Side-chain swaps in a nanobody against a response regulator

The target is a response regulator from Verrucomicrobiota, possibly a single domain of it: MANLVIAEDAPHMLRLLEMTLRKKGHRWTSVRSGDAALAAIKKLKPDAAILDIMMPGMDGLAVLGELKKDPTTEQTPVIILTALGHSITQQQAISSGAAAFLTKPFSPISLLKIIDEIIPPSE

The starting nanobody, numbered sequentially along its chain: QVQLQESGGGLVQAGGSLRLSCAASGNSDSFDFMGWYRQAPGKEREFVAAIDSDGDTDYADSVKGRFTISRDNAKNTVYLQMNSLKPEDTAVYYCASLVTGYWGQGTQVTVSS

Predicted complex (target, then binder):
Amino acid sequence: MANLVIAEDAPHMLRLLEMTLRKKGHRWTSVRSGDAALAAIKKLKPDAAILDIMMPGMDGLAVLGELKKDPTTEQTPVIILTALGHSITQQQAISSGAAAFLTKPFSPISLLKIIDEIIPPSE
Amino acid sequence: QVQLQESGGGLVQAGGSLRLSCAASGNSDSFDFMGWYRQAPGKEREFVAAIDSDGDTDYADSVKGRFTISRDNAKNTVYLQMNSLKPEDTAVYYCASLVTGYWGQGTQVTVSS
Repeated sequence: MANLVIAEDAPHMLRLLEMTLRKKGHRWTSVRSGDAALAAIKKLKPDAAILDIMMPGMDGLAVLGELKKDPTTEQTPVIILTALGHSITQQQAISSGAAAFLTKPFSPISLLKIIDEIIPPSE
Repeated sequence: QVQLQESGGGLVQAGGSLRLSCAASGNSDSFDFMGWYRQAPGKEREFVAAIDSDGDTDYADSVKGRFTISRDNAKNTVYLQMNSLKPEDTAVYYCASLVTGYWGQGTQVTVSS
């Protein structure tokens, strides 16, 4: 079980993420903008964050950059989501400090595996 | 690629019932997470109900106890049973594949007082 922040503006994707996380007993706080994501991550200190690149205001890569500049959040693992056909590459996301990169559409099982890999089991 | 076709909408008196269907065609993995959304004139599209491949469901608070989502995996079809309908349930109802982000064309539900 982990505590996550998820940042996603598309309602179908947000619902998918929420239902996926619930199946494994994860807890989350959801936001719909990059500015809200940055604030939530700083406040809540989640075990990981899932950030869609395409959000109103500050995009997901910009949020990632801000998190990596702050010593209190730089350790937070970030999974970047992008749409099929977006120009952002896995190399660009990893270069920016992302722990993982997923292109939509993705299987919910694949997301859960990534979360397990990024957040080692306690004990 | 997924195509979604809704049916079952119509005009109904308040207190009545309707059953919407959403027939899906395409890759079966795209049916793992299916949902219904609705949009009234001048409002944002809002969540109604969702169901995953295991049969686990989620509902908006405004429809809990009145609406039931179900699925028939053999037919790749998702249903929305709507009971105790109210005028505020009037909207275009859309079926969605949550994994792919594809939407149906929508079906009109009108609840008269």

All structures and binding effects here are computed predictions, not measurements.

1. If the binder carries V99L in CDR3, does it bind more strongly than the starting design, our first reference? Result: No, predicted binding weakens greatly. Val99 rests against the target's Leu16 and Pro108, whereas the leucine variant cannot be placed reliably. Both side chains are hydrophobic, so shape is the likely issue: leucine is longer and branches farther from the backbone.

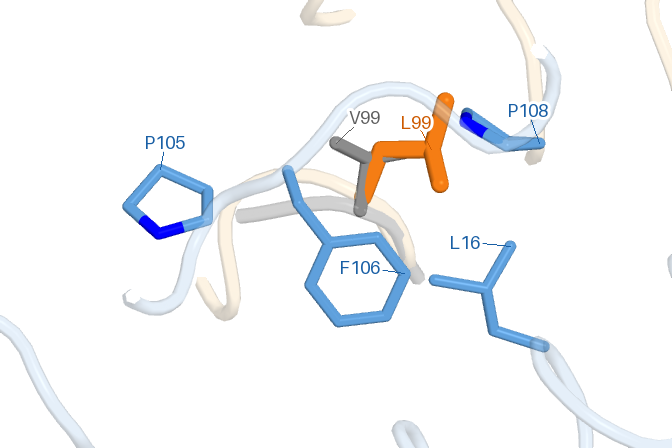
V99L overlaid on the reference pose, with the old side chain gray, the new one orange, and target residues including Leu16 and Pro108 blue. Here and below, any dashes link polar atoms that lie close in one sampled model; some don't hold up in repeat predictions, and the text doesn't count them.

2. In which direction do F33W in CDR1 and D52R in CDR2 shift affinity? Result: Downward; predicted affinity drops steeply. In the reference, Phe33 lies against the target's Leu16, Met19 and Pro108, and Asp52 forms a salt bridge with its Lys23. The variant has no convincing bound arrangement. Tryptophan may crowd the patch and arginine may repel the lysine, but their effects cannot be separated.

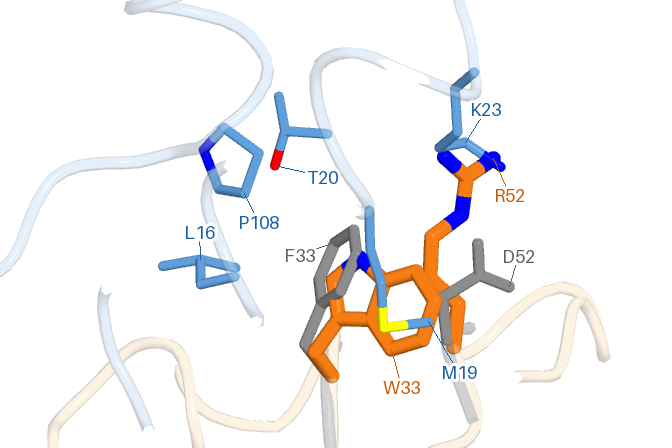
F33W and D52R overlaid on the reference pose, near target Leu16, Met19, Lys23 and Pro108.

3. How would you characterise the effect of I51V in CDR2 with L98E in CDR3? Result: Unfavourable; modelled binding suffers badly. Ile51 only grazes the target's Met19, but Leu98 nestles against its His12, Arg15 and Leu16. With both swaps, the binder's placement becomes uncertain. Glutamate might look suited to a nearby arginine, yet partly burying its charge could cost more than pairing returns.

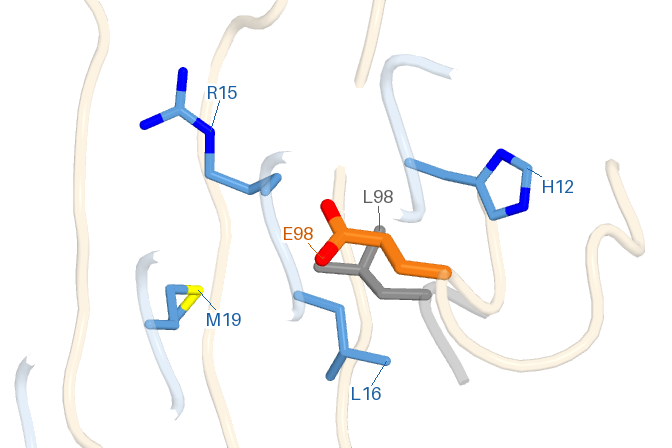
L98E overlaid on the reference pose, near target His12, Arg15 and Leu16.

4. Is the variant with F33Y and I51L a weaker or stronger partner? Result: Stronger, by prediction. Tyr33 keeps an aromatic ring against the target's Leu16 and Pro108, though it gives up Met19, and Leu51 is as peripheral as isoleucine was. Elsewhere, framework Glu44 gains a salt bridge with the target's Arg32. That may help, but neither swap can claim the gain alone. Both carry forward into the new reference.

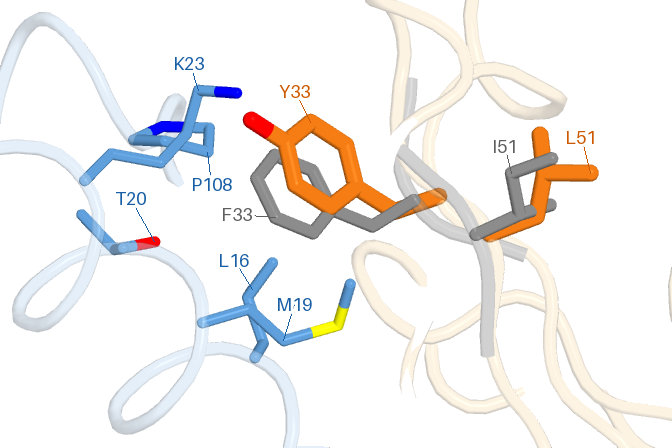
F33Y and I51L, with target Leu16, Met19, Lys23 and Pro108.

5. If the binder now carries V99I, does its binding get stronger? Result: Yes, it is predicted to strengthen. In the current reference Val99 reaches only the target's Leu16; Ile99 also reaches Pro108, and the binder's Tyr33 recovers its contact with target Met19. Unlike leucine, isoleucine adds a carbon while keeping valine's branch beside the backbone, which plausibly fits this surface better. This design becomes the reference.

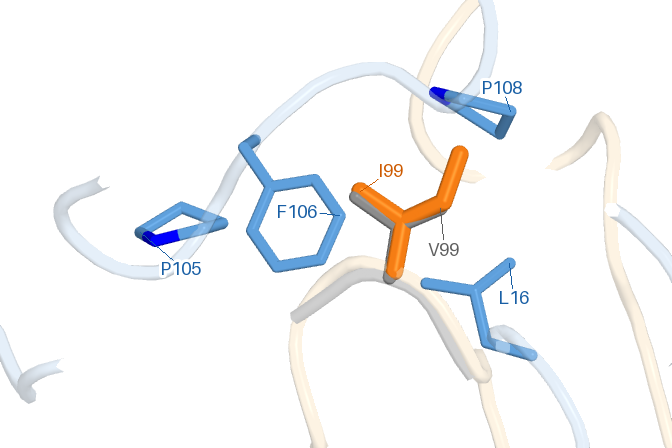
V99I, with target Leu16, Pro105, Phe106 and Pro108.

6. Which way does L98R move affinity? Result: Downward; computed affinity falls sharply. Leucine's contacts with the target's His12, Arg15 and Leu16 give way to a complex with no dependable geometry. A long, positive side chain probably fits poorly between the target's own arginine and a hydrophobic neighbour.

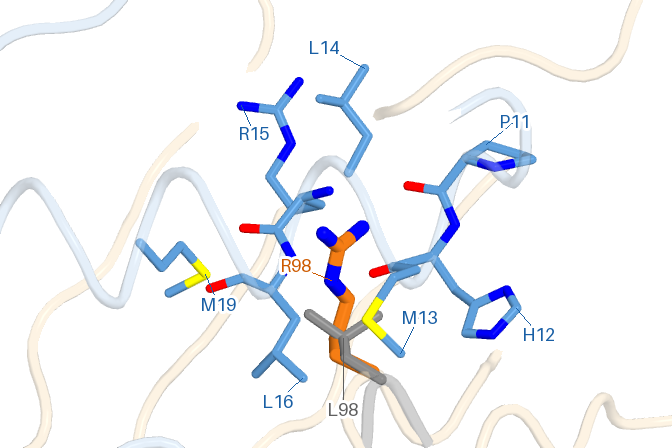
L98R overlaid on the reference pose, near target His12, Arg15 and Leu16.

7. What is the effect of Y33K on binding? Result: Unfavourable; predicted binding suffers greatly. Lys33 still touches the target's Leu16 and Pro108, but loses Met19 and brings a positive charge close to the target's Lys23. Repulsion and the loss of a broad aromatic face are both reasonable explanations.

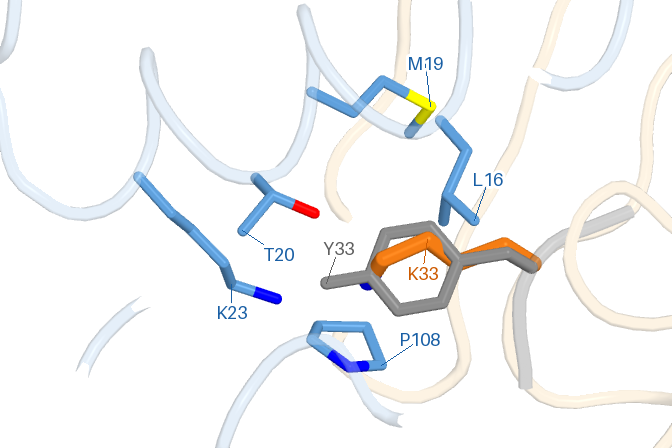
Y33K, with target Leu16, Met19, Lys23 and Pro108.

8. Do Y33F and I99R make a weaker or stronger partner? Result: Weaker, the prediction suggests. Arg99 keeps the target's Leu16 and hydrogen-bonds to the backbone of its Phe106, but leaves Pro108. Phe33 lacks tyrosine's contact with target Met19, and the binder's Leu98 slips off target Leu16. The new hydrogen bond apparently does not repay the lost hydrophobic packing.

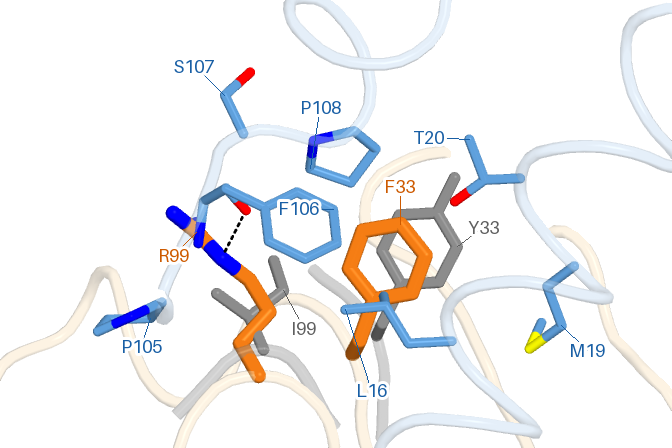
I99R and Y33F, with target Leu16, Met19, Phe106 and Pro108.

9. If the binder carries A50G in CDR2 along with I99F, does binding strengthen? Result: No, it is expected to weaken severely. In the reference, Ala50 meets the target's Met19, and Ile99 its Leu16 and Pro108. The variant settles into no trustworthy position. Glycine removes a contacting methyl group while phenylalanine adds a bulky ring, and either could spoil the fit.

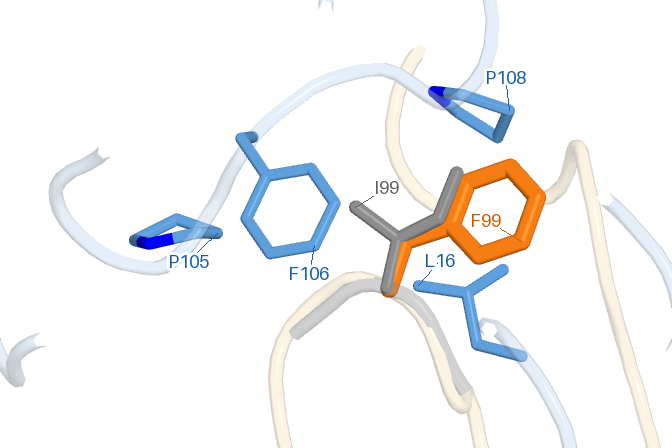
I99F overlaid on the reference pose, near target Leu16 and Pro108.

10. In which direction do the CDR2 swaps L51A and D54S shift affinity? Result: Downward, and far, in the prediction. Leu51 hardly meets the target's Met19, whereas Asp54 pairs with its Lys23. No reliable complex emerges for the variant. Serine gives up the negative charge, and alanine may leave the loop less well supported.

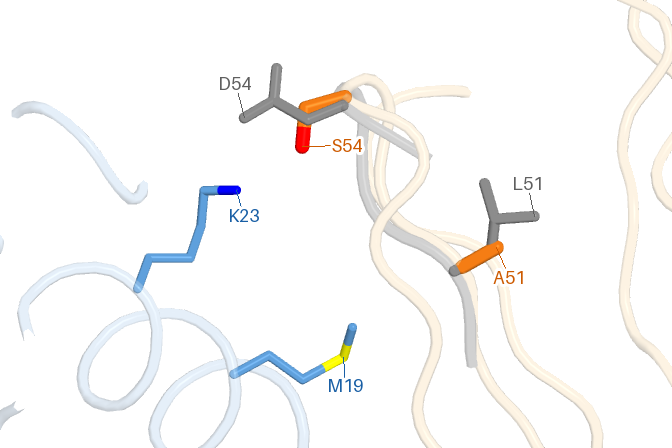
D54S and L51A overlaid on the reference pose, near target Met19 and Lys23.

11. How would you characterise F31L in CDR1 together with S97N in CDR3? Result: Favourable; modelled binding improves. Position 31 has no consistent target contact before or after, and position 97 only brushes the target's His12 either way. The binder's Tyr33 even loses target Met19, and its Ile99 loses target Pro108, so the contacts do not explain the gain. Both swaps enter the new reference.

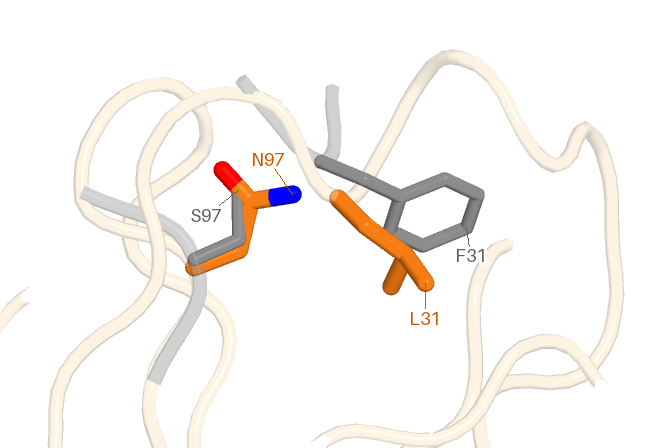
S97N and F31L, with no target residue near enough to be drawn.

12. Is the variant with L98H and G101Y, both in CDR3, a weaker or stronger partner? Result: Much weaker, as computed. His98 retains leucine's target neighbours, His12, Arg15 and Leu16. Where Gly101 scarcely reaches the target's His12, Tyr101 spreads across His12, Met13, Lys104 and Pro105. The binder's Tyr37 and Trp103 also meet that histidine, but Tyr37 loses its hydrogen bond to the backbone of target Pro11. The added contacts may come at the price of a better existing fit.

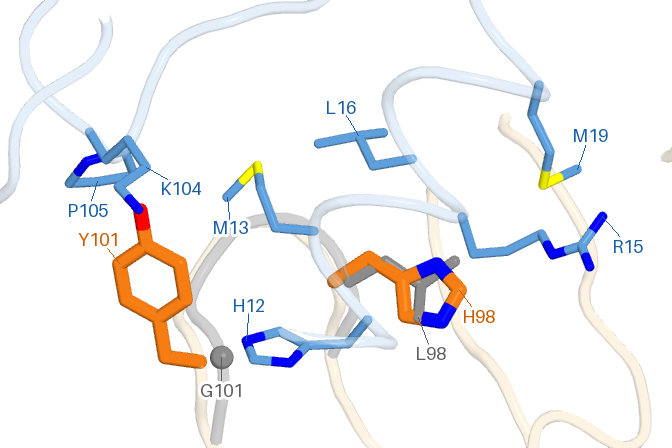
L98H and G101Y, with target His12, Met13, Arg15, Leu16, Lys104 and Pro105.

13. If CDR3 carries L98I and T100N, does binding get stronger? Result: No, predicted binding is far weaker. Thr100 only skims the target's Pro105, while Leu98 sits against its His12, Arg15 and Leu16. The variant's docking is uncertain. Isoleucine's earlier branch may not suit position 98, although the asparagine could also contribute.

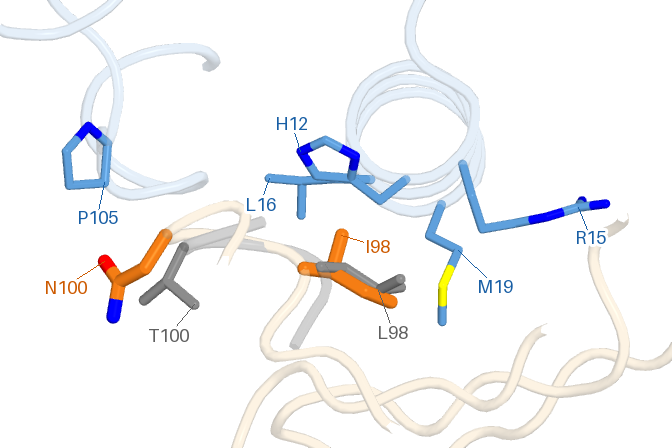
L98I and T100N, with target His12, Arg15, Leu16 and Pro105.

14. Which way do D52T and I99L move affinity? Result: Downward; a large drop is predicted. Asp52 both touches the target's Met19 and pairs with its Lys23, and Ile99 lies against its Leu16. The variant finds no well-defined placement. Threonine cannot supply the salt bridge, and leucine at 99 already fares badly alone in design 1, so both are suspects.

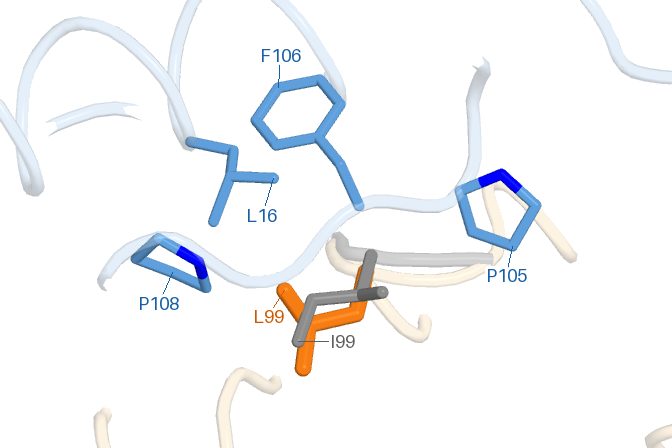
I99L overlaid on the reference pose, near target Leu16 and Pro108.

15. What is the effect of G101F on its own? Result: Unfavourable; computed binding suffers heavily. The ring lies against the target's His12 and Met13, where glycine makes almost no contact, and the binder's Tyr37 again loses its hydrogen bond to target Pro11. This time the loss follows from a single swap, suggesting that a ring here wedges the binder out of its preferred seat.

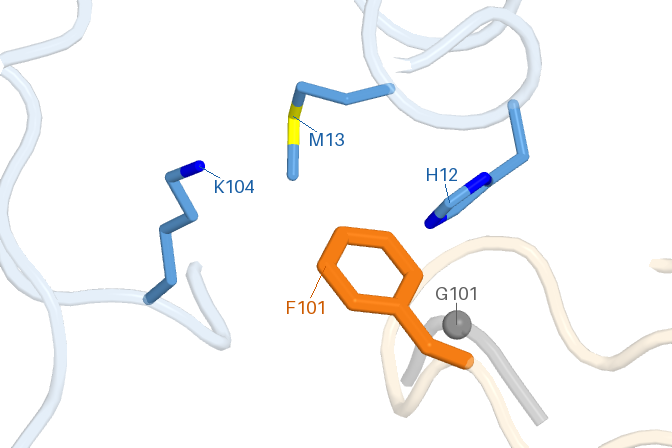
G101F, with target His12, Met13 and Lys104.

16. Is the variant with D58E in CDR2 a weaker or stronger partner? Result: Apparently neither; predicted binding is about the same. Glu58 preserves aspartate's salt bridges to the target's Arg15 and Arg22 and adds a contact with its Met19. With the charge intact, the extra length seems to matter little. The reference keeps Asp58.

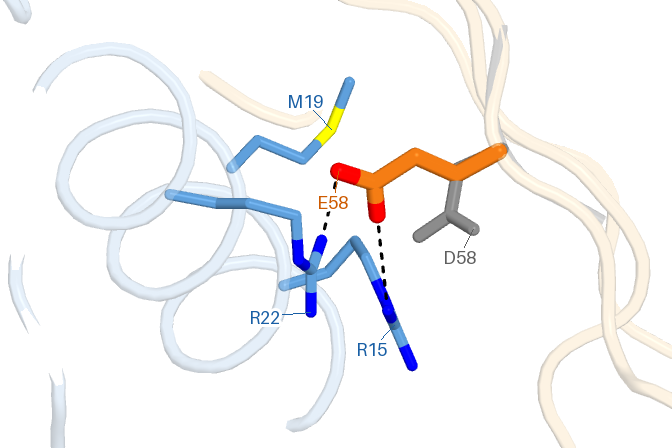
D58E, with target Arg15, Met19 and Arg22.

17. If the binder carries D58S and G101T, does binding strengthen? Result: No, it is predicted to weaken greatly, and the bound arrangement becomes unclear. Serine can form hydrogen bonds but cannot replace Asp58's charge opposite the target's Arg15 and Arg22. Threonine also adds bulk where glycine lies near the target's His12, so the lost charge may not be the whole cause.

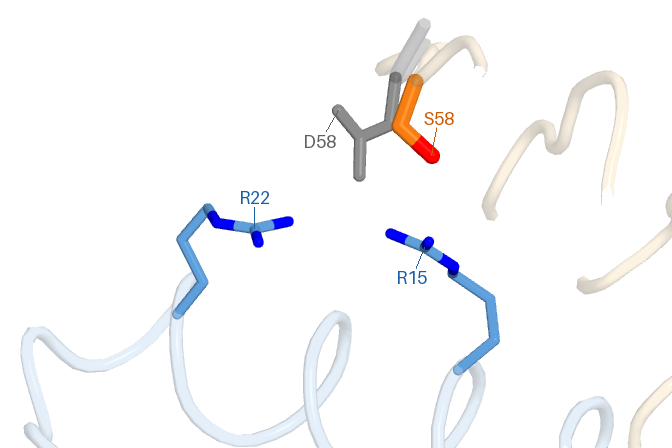
D58S, with target Arg15 and Arg22.

18. In which direction do D58E and G101Y shift affinity? Result: Downward; modelled affinity falls a long way. Glu58 holds the target's Arg15 and Arg22, and Tyr101 gains its His12, Met13 and Lys104. The binder's Trp103 picks up target His12, but Leu98 loses target Arg15, and the bond from Tyr37 to target Pro11 disappears again. Since D58E alone is about neutral, the tyrosine is the likelier cause.

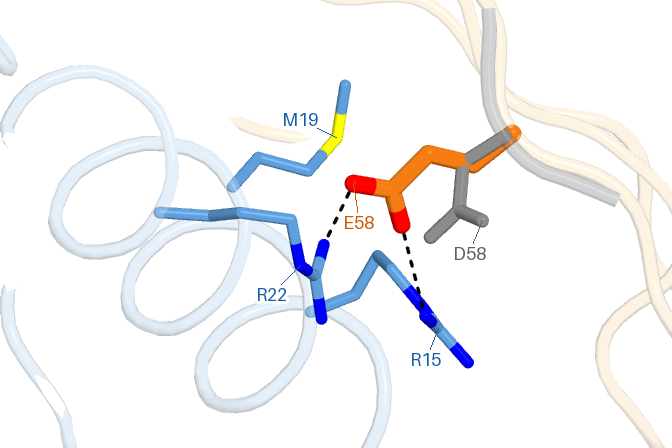
D58E, with target Arg15, Met19 and Arg22.

19. How would you characterise D58G combined with G101T? Result: Unfavourable; predicted binding suffers severely, with no credible placement on the target. Glycine removes the side chain that pairs with the target's Arg15 and Arg22, and threonine again enlarges the position near its His12. Because design 17 shares that threonine, neither design isolates the cost of losing the acid.

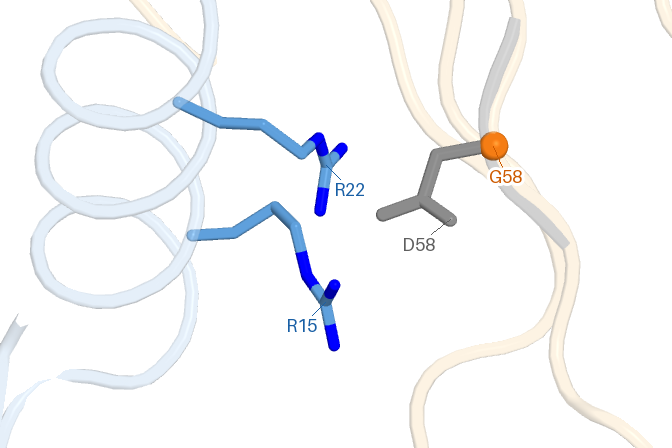
D58G overlaid on the reference pose, near target Arg15 and Arg22.

The best overall is design 11, which carries F31L, F33Y, I51L, S97N and V99I. It is predicted to bind far better than the starting nanobody, with moderate confidence in the modelled interface.

Its sequence is: QVQLQESGGGLVQAGGSLRLSCAASGNSDSLDYMGWYRQAPGKEREFVAALDSDGDTDYADSVKGRFTISRDNAKNTVYLQMNSLKPEDTAVYYCANLITGYWGQGTQVTVSS

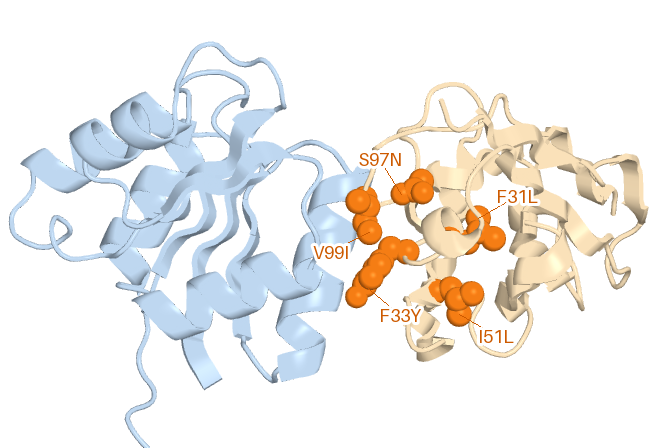
The whole final complex, with the target pale blue, the binder pale orange, and side chains that differ from the start as orange spheres.

So what does this target want from a binder? The predictions favour closely fitted, uncharged side chains around its Leu16: an aromatic ring at binder position 33, leucine at 98, and a hydrophobic residue branched beside the backbone at 99, with isoleucine ahead of valine. Nearby, the binder's Ala50 meets target Met19, and its Phe47 meets target Arg15.

They also favour acids opposite the target's basic residues. The binder's Asp52, Asp54 and Asp56 gather around target Lys23, either aspartate or glutamate at 58 bridges target Arg15 and Arg22, and Glu44 pairs with target Arg32. Glycine is preferred at binder position 101, where every aromatic replacement comes with the loss of Tyr37's hydrogen bond to target Pro11. The binder's Leu31, Leu51 and Asn97 belong to improved designs, but their individual contributions are unknown.

The predictions argue against lysine at binder position 33, arginine at 98, leucine at 99 and a ring at 101. Removing CDR2 acids also looks risky, although that is only tried alongside other swaps. Above all, they favour preserving the existing packing and polar pairings over simply touching more of the target.